# Tuning a minibinder against FlgN

Target, FlgN from Planctomycetota: MSSPADAASLLERHFLEVRARLLEVGATLDRLERASGSVTDDPRAEQLAEALKILTDQEGQRAERLQRLFSQPYDADWRTQLKV

Starting binder, 94 residues: LLSEAEVDAAIEELTRELARALDARVEPWQQPGPLFVDPDAARDGSSFISVPVRQSERASVHLEIEFDEPRVLSERERELIEGIADQMAALLAS

This is the structural model for those sequences.
């Protein structure tokens, strides 16, 4: 049983799963690029660009930074969206 | 049963209770779509933990828990977090 504490064991355990997710993201971005129309004004396109920068930069805590990128502080007006 | 203001007050109180118990900063957060939770985060120690509270197709609520230093949670601490999250989920469903 390998320890999840060391980097080589973690990479071995997770490499194929990470690769699959990256291929899915790439395929989705290619489909978006081939589609008619434009999403230049969509704030979600800017969020995706920032997310890719987070994945490739030299900083740590990538999952937390991504989560905050896609999140905002809770507020009461948001509850309507949960119930609809 | 509860008004919107009463739900907000109850969430705030639960957040403060958890913050005191863990000696941490705790805030509720929200996002469109489902929340990703790293299943190994608590085991490896971290200064930030995201805890799911409630999810729907359109939106999710989670707790952000921040410690001054990386921390591996005890079983008791994990049970407390889960209990508070369950109480918040019930409030949001009401």
């Amino acid at each position: 049983m390998s320890s999840p504490a060391d980097a080589a064991s973690l990479l071995e355990r997770h490499f194929l799963e990470v690769r699959a997710r990256l291929l899915e993201v790439g395929a989705t971005l290619d489909r978006l690029e081939r589609a008619s129309g434009s999403v230049t004004d969509d704030p979600r396109a800017e969020q995706l660009a920032e997310a890719l920068k987070i994945l490739t930069d030299q900083e740590g805590q990538r999952a937390e930074r991504l989560q905050r990128l896609f999140s905002q502080p809770y507020d009461a007006d948001w509850r309507t969206q949960l119930k609809v | 049963l509860l008004s919107e203001a009463e739900v907000d007050a109850a969430i705030e109180e639960l957040t403060r209770e958890l913050a005191r118990a863990l000696d941490a900063r705790v805030e509720p957060w929200q996002q469109p779509g489902p929340l990703f939770v790293d299943p190994d985060a608590a085991r490896d120690g971290s200064s930030f933990i995201s805890v799911p509270v409630r999810q729907s197709e359109r939106a999710s609520v989670h707790l952000e828990i921040e410690f001054d230093e990386p921390r591996v949670l005890s079983e008791r601490e994990r049970e407390l977090i889960e209990g508070i999250a369950d109480q918040m989920a019930a409030l949001l469903a009401s």

The site spans the target's helical Glu64, Gln67 and Arg68, the loop from Ser71 to Ala76, and a helix bearing Trp78, Arg79 and Leu82. The binder's first strand runs along that loop, sharing backbone hydrogen bonds with it.

All structures and outcomes here are computed predictions, not measurements. Each variant is compared with the reference, the best design so far. Substitutions are always in the binder.

## 1. His62Phe

His62Phe seems to enhance predicted affinity. On the third strand, histidine only grazes target Gln67 and Ser71, while phenylalanine rests against both. The larger, nonpolar ring probably fits better, although binder Glu4 loses its contacts with target Arg79. This variant becomes the reference.

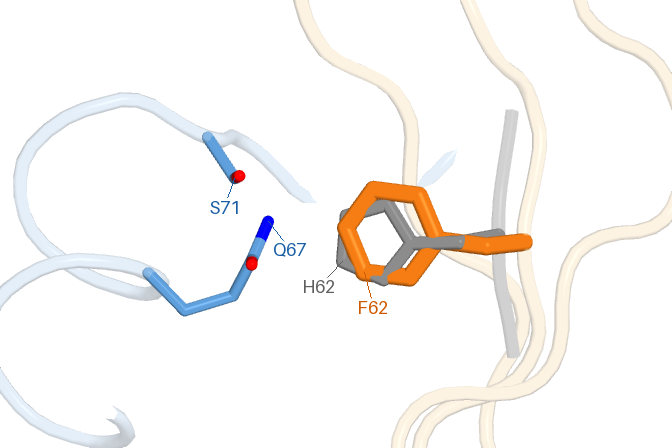
His62Phe beside target Gln67 and Ser71, with the old side chain gray, the new one orange and target residues blue. Throughout, dashed lines are the polar contacts of just the one model drawn; the text goes by what most predictions agree on, which may be fewer bonds.

## 2. Phe36Met + Arg43Tyr

This variant looks like a far worse binder in the model. In the reference, loop residues Phe36 and Arg43 lie near target Gln67 and Arg13, respectively. Removing a like-charge pairing might seem helpful, but no reliable complex emerges to explain the loss.

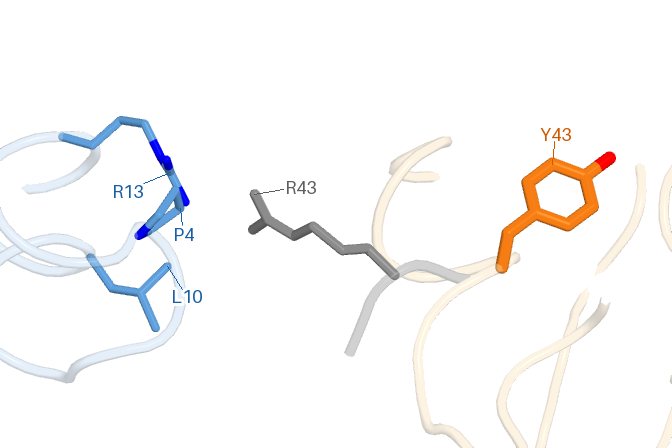
Arg43Tyr near target Leu10 and Arg13, overlaid on the reference pose.

## 3. Asp40Glu + Asp44Asn

With Asp40Glu + Asp44Asn, the binder is predicted to bind less tightly, and its placement is uncertain. Both residues sit in a loop, where Asp40 brushes target Arg13 and His14 and Asp44 has no consistent partner. Losing negative charge near an arginine may hurt, but neither substitution is tested alone.

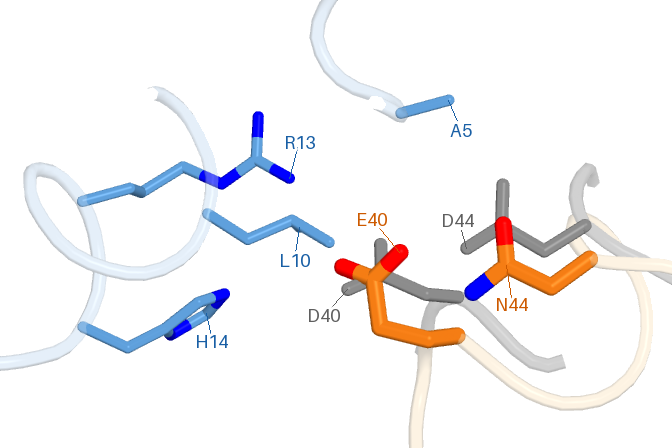
Asp40Glu + Asp44Asn near target Arg13 and His14, overlaid on the reference pose.

## 4. Glu4Tyr + Val61Asn

Carrying Glu4Tyr + Val61Asn, the binder is severely impaired in predicted binding. In the reference, first-helix Glu4 hydrogen-bonds to target Thr80, and third-strand Val61 lies against target Tyr74. The new pose is unreliable, but a polar amide is plausibly a poor substitute for valine beside that ring.

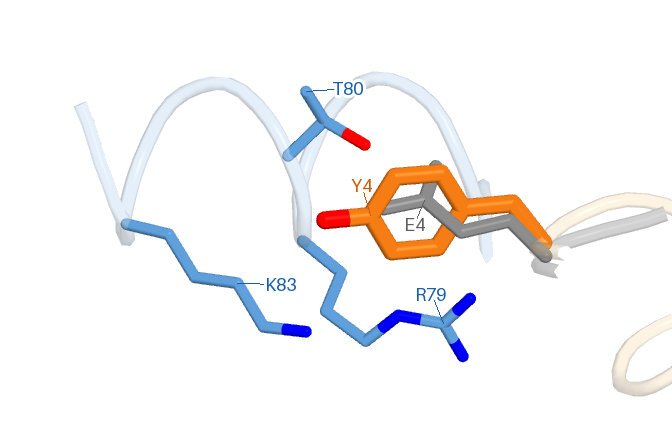
Glu4Tyr near target Arg79, Thr80 and Lys83, overlaid on the reference pose.

## 5. Val7Phe + Leu35His

Against the reference, Val7Phe + Leu35His is at a large predicted disadvantage. Helical Val7 only skims target Arg79, as loop residue Leu35 does target Gln67. These faint contacts do not explain the loss, and the variant cannot be placed with confidence.

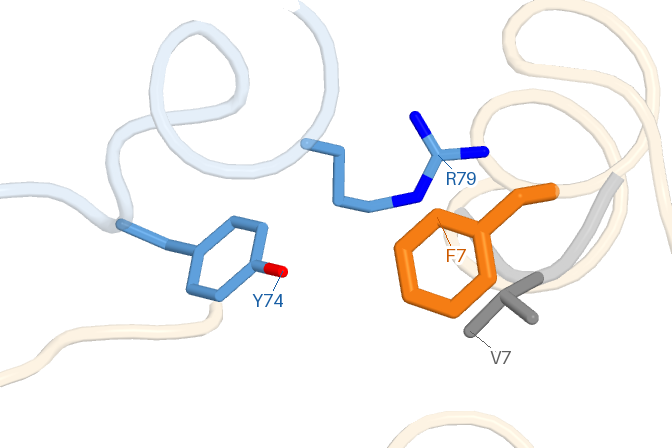
Val7Phe near target Tyr74 and Arg79.

## 6. Val61Gln + Phe62Leu

Val61Gln + Phe62Leu seems to diminish predicted affinity sharply, leaving no dependable pose. Valine's contact with target Tyr74 and phenylalanine's with target Gln67 and Ser71 are disturbed together. A polar residue at 61 again accompanies a large loss, though losing the neighboring ring could also contribute.

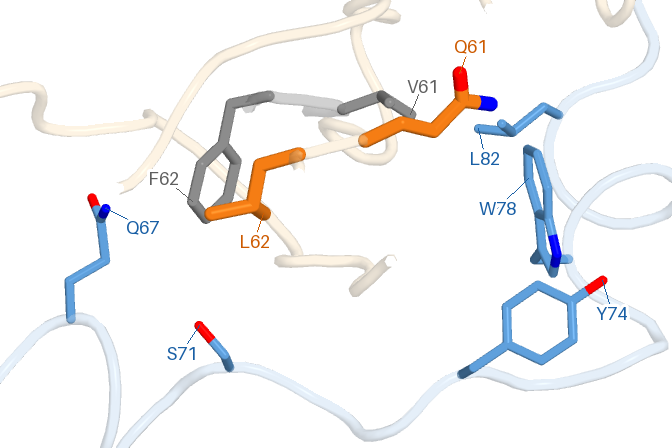
Val61Gln + Phe62Leu near target Gln67, Ser71, Tyr74 and Trp78.

## 7. Trp29Gln

The Trp29Gln variant is modelled as a worse binder. From the first strand, tryptophan covers target Arg68, Ser71, Gln72 and Pro73, whereas glutamine reaches only Ser71. Binder Gln31 also loses target Ser71, and binder Glu64 its salt bridge to target Arg68. The broad indole probably both buries surface and steadies nearby contacts.

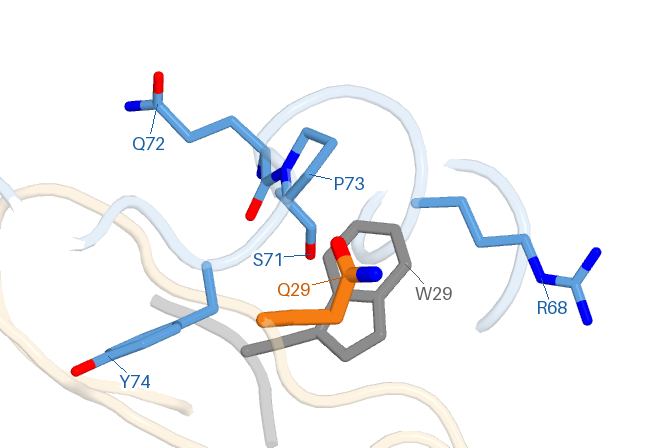
Trp29Gln beside target Arg68, Ser71, Gln72 and Pro73.

## 8. Pro28Ser

With Pro28Ser, the binder is expected to bind less tightly, and its pose becomes uncertain. This first-strand proline nestles against target Tyr74 and shares a backbone hydrogen bond with it. Serine could keep that bond in principle, so the loss may reflect proline's rigidity and nonpolar ring.

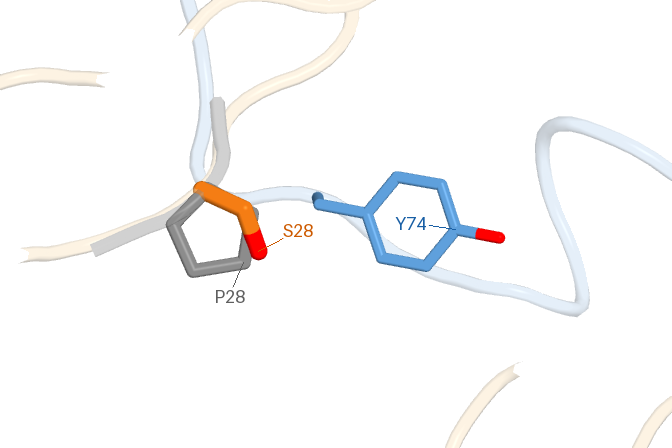
Pro28Ser beside target Tyr74, overlaid on the reference pose.

## 9. Val7Thr + Ala59Val

Carrying Val7Thr + Ala59Val, the binder is greatly impaired in modelled binding, with no trustworthy pose. Val7 has only its marginal contact with target Arg79, but third-strand Ala59 sits against target Trp78. A branched valine may crowd that ring, although threonine, a weak helix former, could also matter.

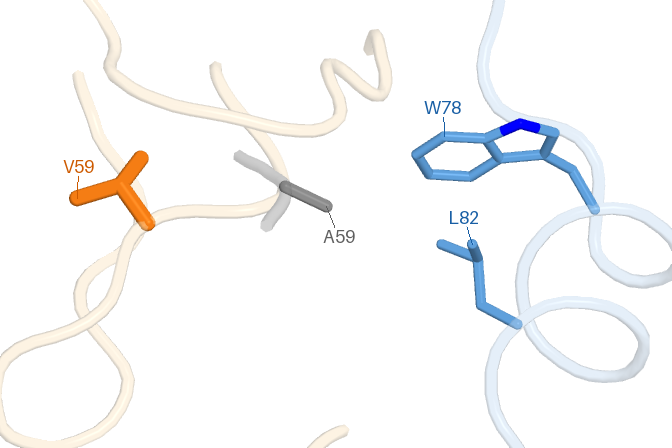
Ala59Val near target Trp78 and Leu82, overlaid on the reference pose.

## 10. Arg58Leu

Arg58Leu versus the reference is roughly a tie in predicted binding. The loop arginine has no lasting partner, while leucine meets target Leu82. This added hydrophobic contact apparently contributes little and is not carried forward.

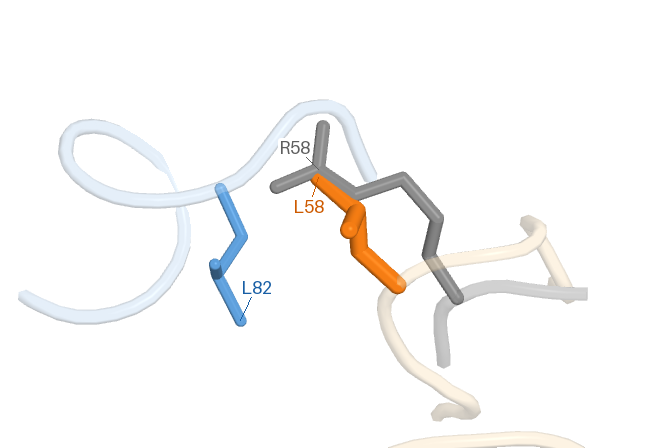
Arg58Leu beside target Leu82.

## 11. Gln30Lys + Glu64Asp

Gln30Lys + Glu64Asp seems to lower computed affinity, and the pose is doubtful. In the reference, first-strand Gln30 lies against target Gln72, Tyr74 and Trp78 and hydrogen-bonds to the backbones of Gln72 and Asp75. Third-strand Glu64 forms a salt bridge with target Arg68. Lysine cannot reproduce an amide's hydrogen bonding, and aspartate has less reach than glutamate, so either might be responsible.

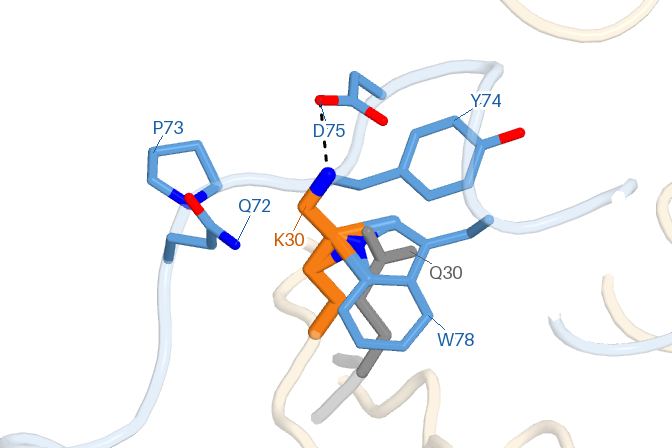
Gln30Lys near target Gln72, Tyr74, Asp75 and Trp78.

## 12. Trp29Asp + Gln30Arg

This variant looks like a much worse binder in the prediction, which finds no convincing pose. Both side chains that grip the target's Ser71–Asp75 stretch become charged. Losing the indole probably contributes, as variant 7 suggests, but arginine's share is unknown.

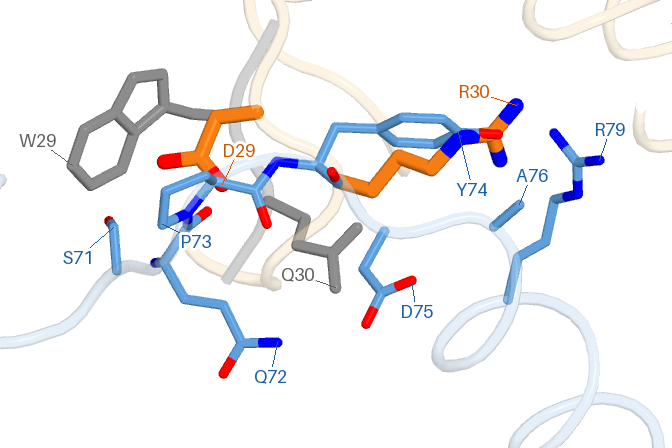
Trp29Asp + Gln30Arg along target Ser71 to Ala76, overlaid on the reference pose.

## 13. Gln31Thr

With Gln31Thr, the binder is predicted to bind about as tightly. Threonine keeps this first-strand position's hydrogen bond and close contact with target Ser71, suggesting that either polar side chain serves. Binder Phe36 gains contacts with target Ala63 and Gln67, and binder Ser46 with target Gln61, without clear benefit. The reference stays.

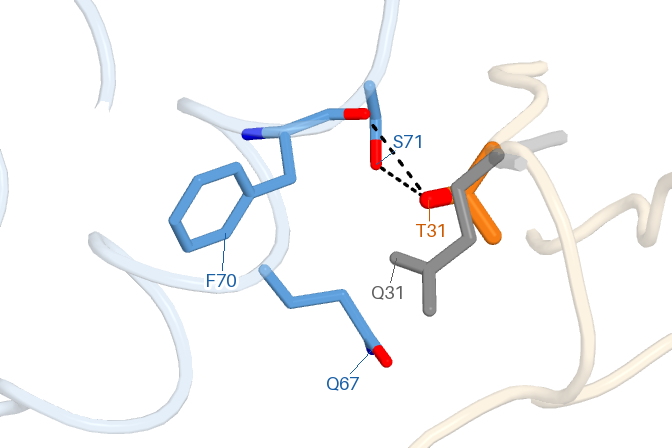
Gln31Thr near target Gln67, Phe70 and Ser71.

## 14. Glu4Ala + Ala59Gly

Carrying Glu4Ala + Ala59Gly, the binder is improved in predicted binding. Position 4 gives up its hydrogen bond to target Thr80, and position 59 trades target Trp78 for glancing contact with Leu82 and Val84. Meanwhile, binder Gln30 gains a hydrogen bond to target Gln81 and contact with Leu82, and binder Arg54 settles against target Trp78.

Removing a methyl group may let the target helix reseat, consistent with the crowding proposed in variant 9, though the pairing prevents assigning credit. Both substitutions enter the reference.

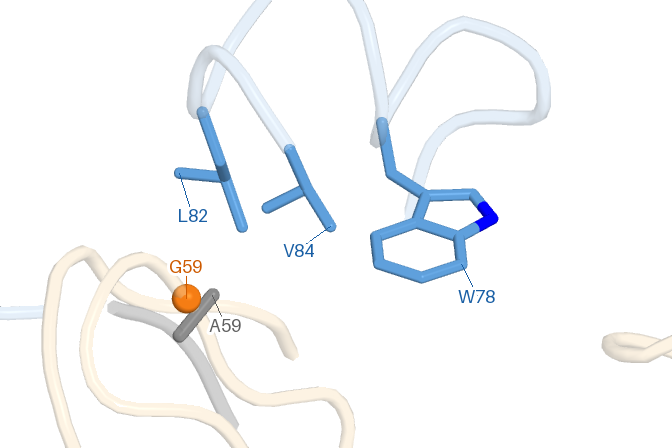
Ala59Gly near target Trp78, Leu82 and Val84.

## 15. Ser56Phe + Ser60Ile

Between Ser56Phe + Ser60Ile and the reference, the predicted advantage goes to the reference. Loop residue Ser56 hardly reaches target Val84, whereas phenylalanine contacts target Trp78, Leu82 and Lys83. Third-strand position 60 stays marginal to Leu82. Despite other gains nearby, binder Arg54 loses Trp78 and binder Gln30 loses Leu82, so the new ring may displace more useful contacts.

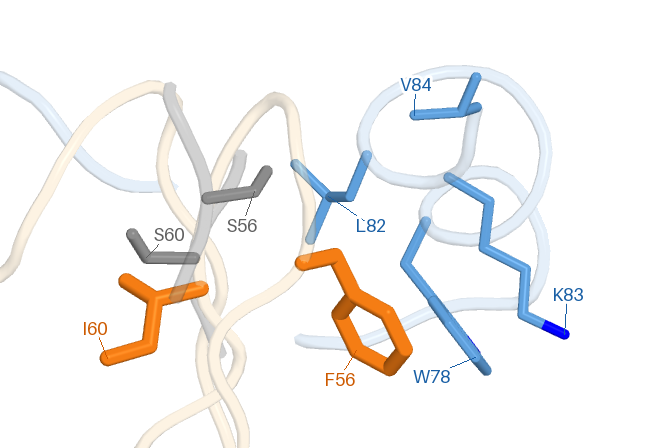
Ser56Phe + Ser60Ile near target Trp78, Leu82, Lys83 and Val84.

## 16. Glu64Met + Glu66Lys

Glu64Met + Glu66Lys seems to enhance predicted affinity greatly. Both third-strand glutamates form salt bridges with target Arg68, but also sit near the target's own Glu64. In the variant, methionine lies along target Gln67 and Arg68, and lysine forms a salt bridge with target Glu64. Binder Glu27 now pairs with Arg68, while binder Ile11 loses target Tyr74.

The likely benefit is that repulsion becomes attraction while Arg68 keeps a partner. Both substitutions enter the reference, their separate effects unresolved.

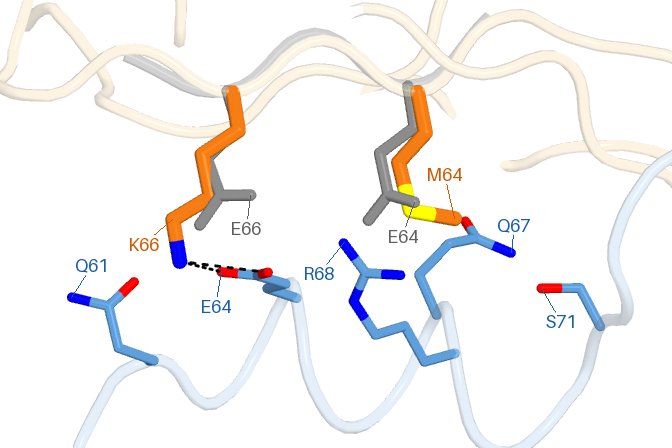
Glu64Met + Glu66Lys facing target Glu64, Gln67 and Arg68.

## 17. Ser60Glu

The Ser60Glu variant looks like a worse binder in the model. Either side chain only brushes target Leu82, and binder Ser56 and Arg58 actually gain contacts with target Val84 and Lys83, respectively. The contacts do not account for this loss.

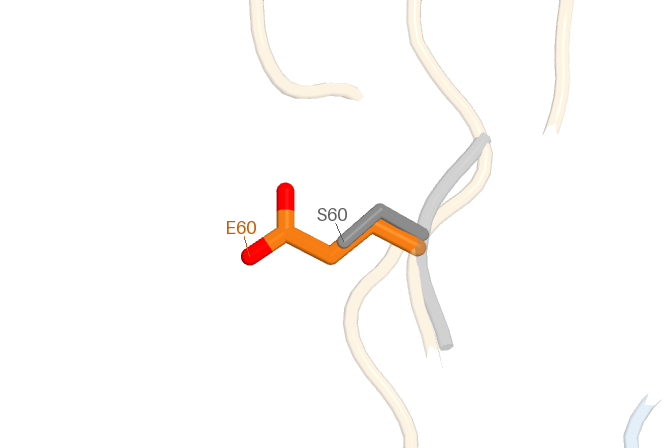
Ser60Glu, with no target residue close enough to be drawn.

## 18. Trp29Glu + Phe48Lys

With Trp29Glu + Phe48Lys, the binder is expected to bind far less tightly, and no credible pose is found. In the reference, Trp29 spans target Arg68 and Ser71 to Pro73, and second-strand Phe48 covers target Ala63, Glu64 and Gln67. Although the new charges might complement Arg68 and Glu64, they apparently cannot replace the aromatic surfaces.

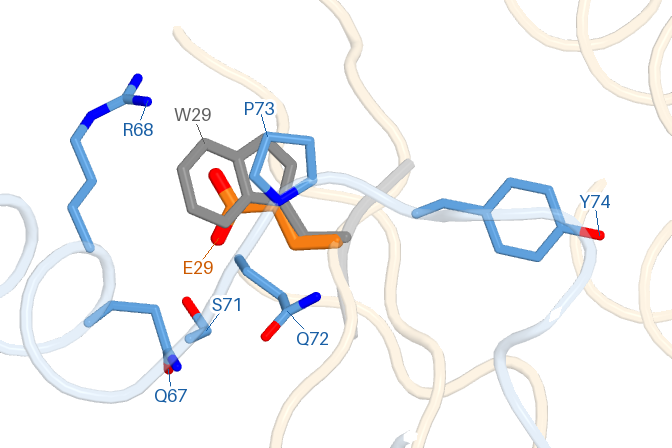
Trp29Glu near target Arg68, Ser71, Gln72 and Pro73, overlaid on the reference pose.

## 19. Gln30Asp

Carrying Gln30Asp, the binder is impaired in predicted binding. Aspartate keeps the backbone pairing with target Gln72 and adds a hydrogen bond to it, but loses target Tyr74, Asp75, Trp78 and Gln81. Binder Asp8 and Arg54 also let go of Tyr74 and Trp78, respectively. Glutamine's length and neutral amide both appear useful, since longer, charged replacements also accompany losses.

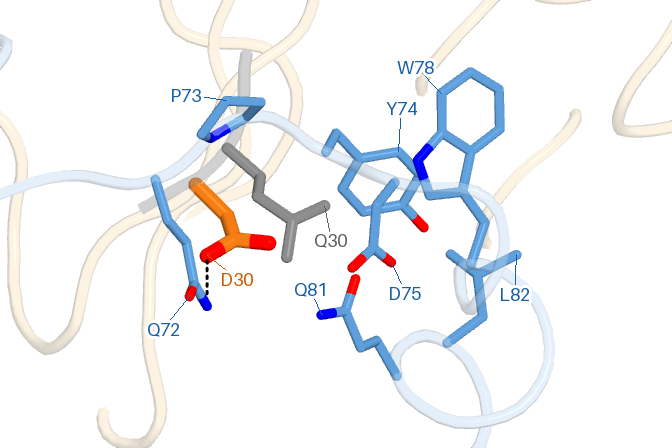
Gln30Asp near target Gln72, Tyr74, Asp75, Trp78 and Gln81.

## What the target favors

The best design is variant 16, carrying Glu4Ala + Ala59Gly + His62Phe + Glu64Met + Glu66Lys. It has a confidently modelled interface and far better predicted binding than the start.

Final binder: LLSAAEVDAAIEELTRELARALDARVEPWQQPGPLFVDPDAARDGSSFISVPVRQSERGSVFLMIKFDEPRVLSERERELIEGIADQMAALLAS

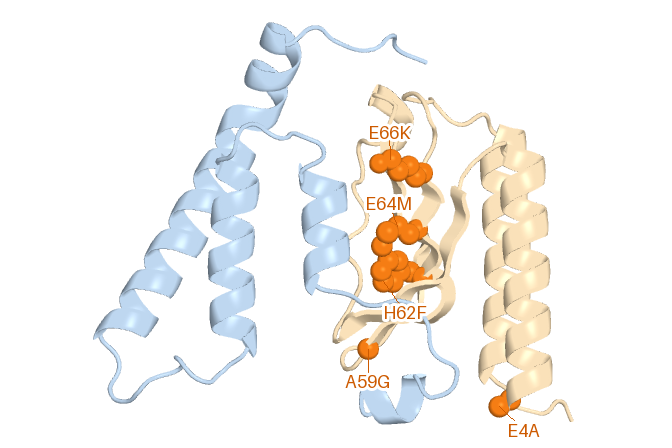
The final complex, with the target pale blue, the binder pale orange and side chains that differ from the start as orange spheres.

The predictions favor a binder strand paired with the backbone of target Gln72 and Tyr74. Along it, single substitutions support rigid Pro28, broad aromatic Trp29 and the neutral amide of Gln30, while position 31 accepts glutamine or threonine. They also favor phenylalanine at 62, against target Gln67 and Ser71.

Paired substitutions suggest keeping nonpolar Val61 against target Tyr74 and Trp78, aromatic Phe48 against the target helix, and a minimal side chain at 59. Facing target Glu64 and Arg68, the preferred combination is methionine at 64 and lysine at 66, with binder Glu27 serving Arg68.

The predictions discourage charges at 29 and 30, polar amides at 61, glutamate at 60 and clustered acids near target Glu64. Added hydrophobic bulk at 56 to 60 brings no predicted gain, even when it creates new contacts.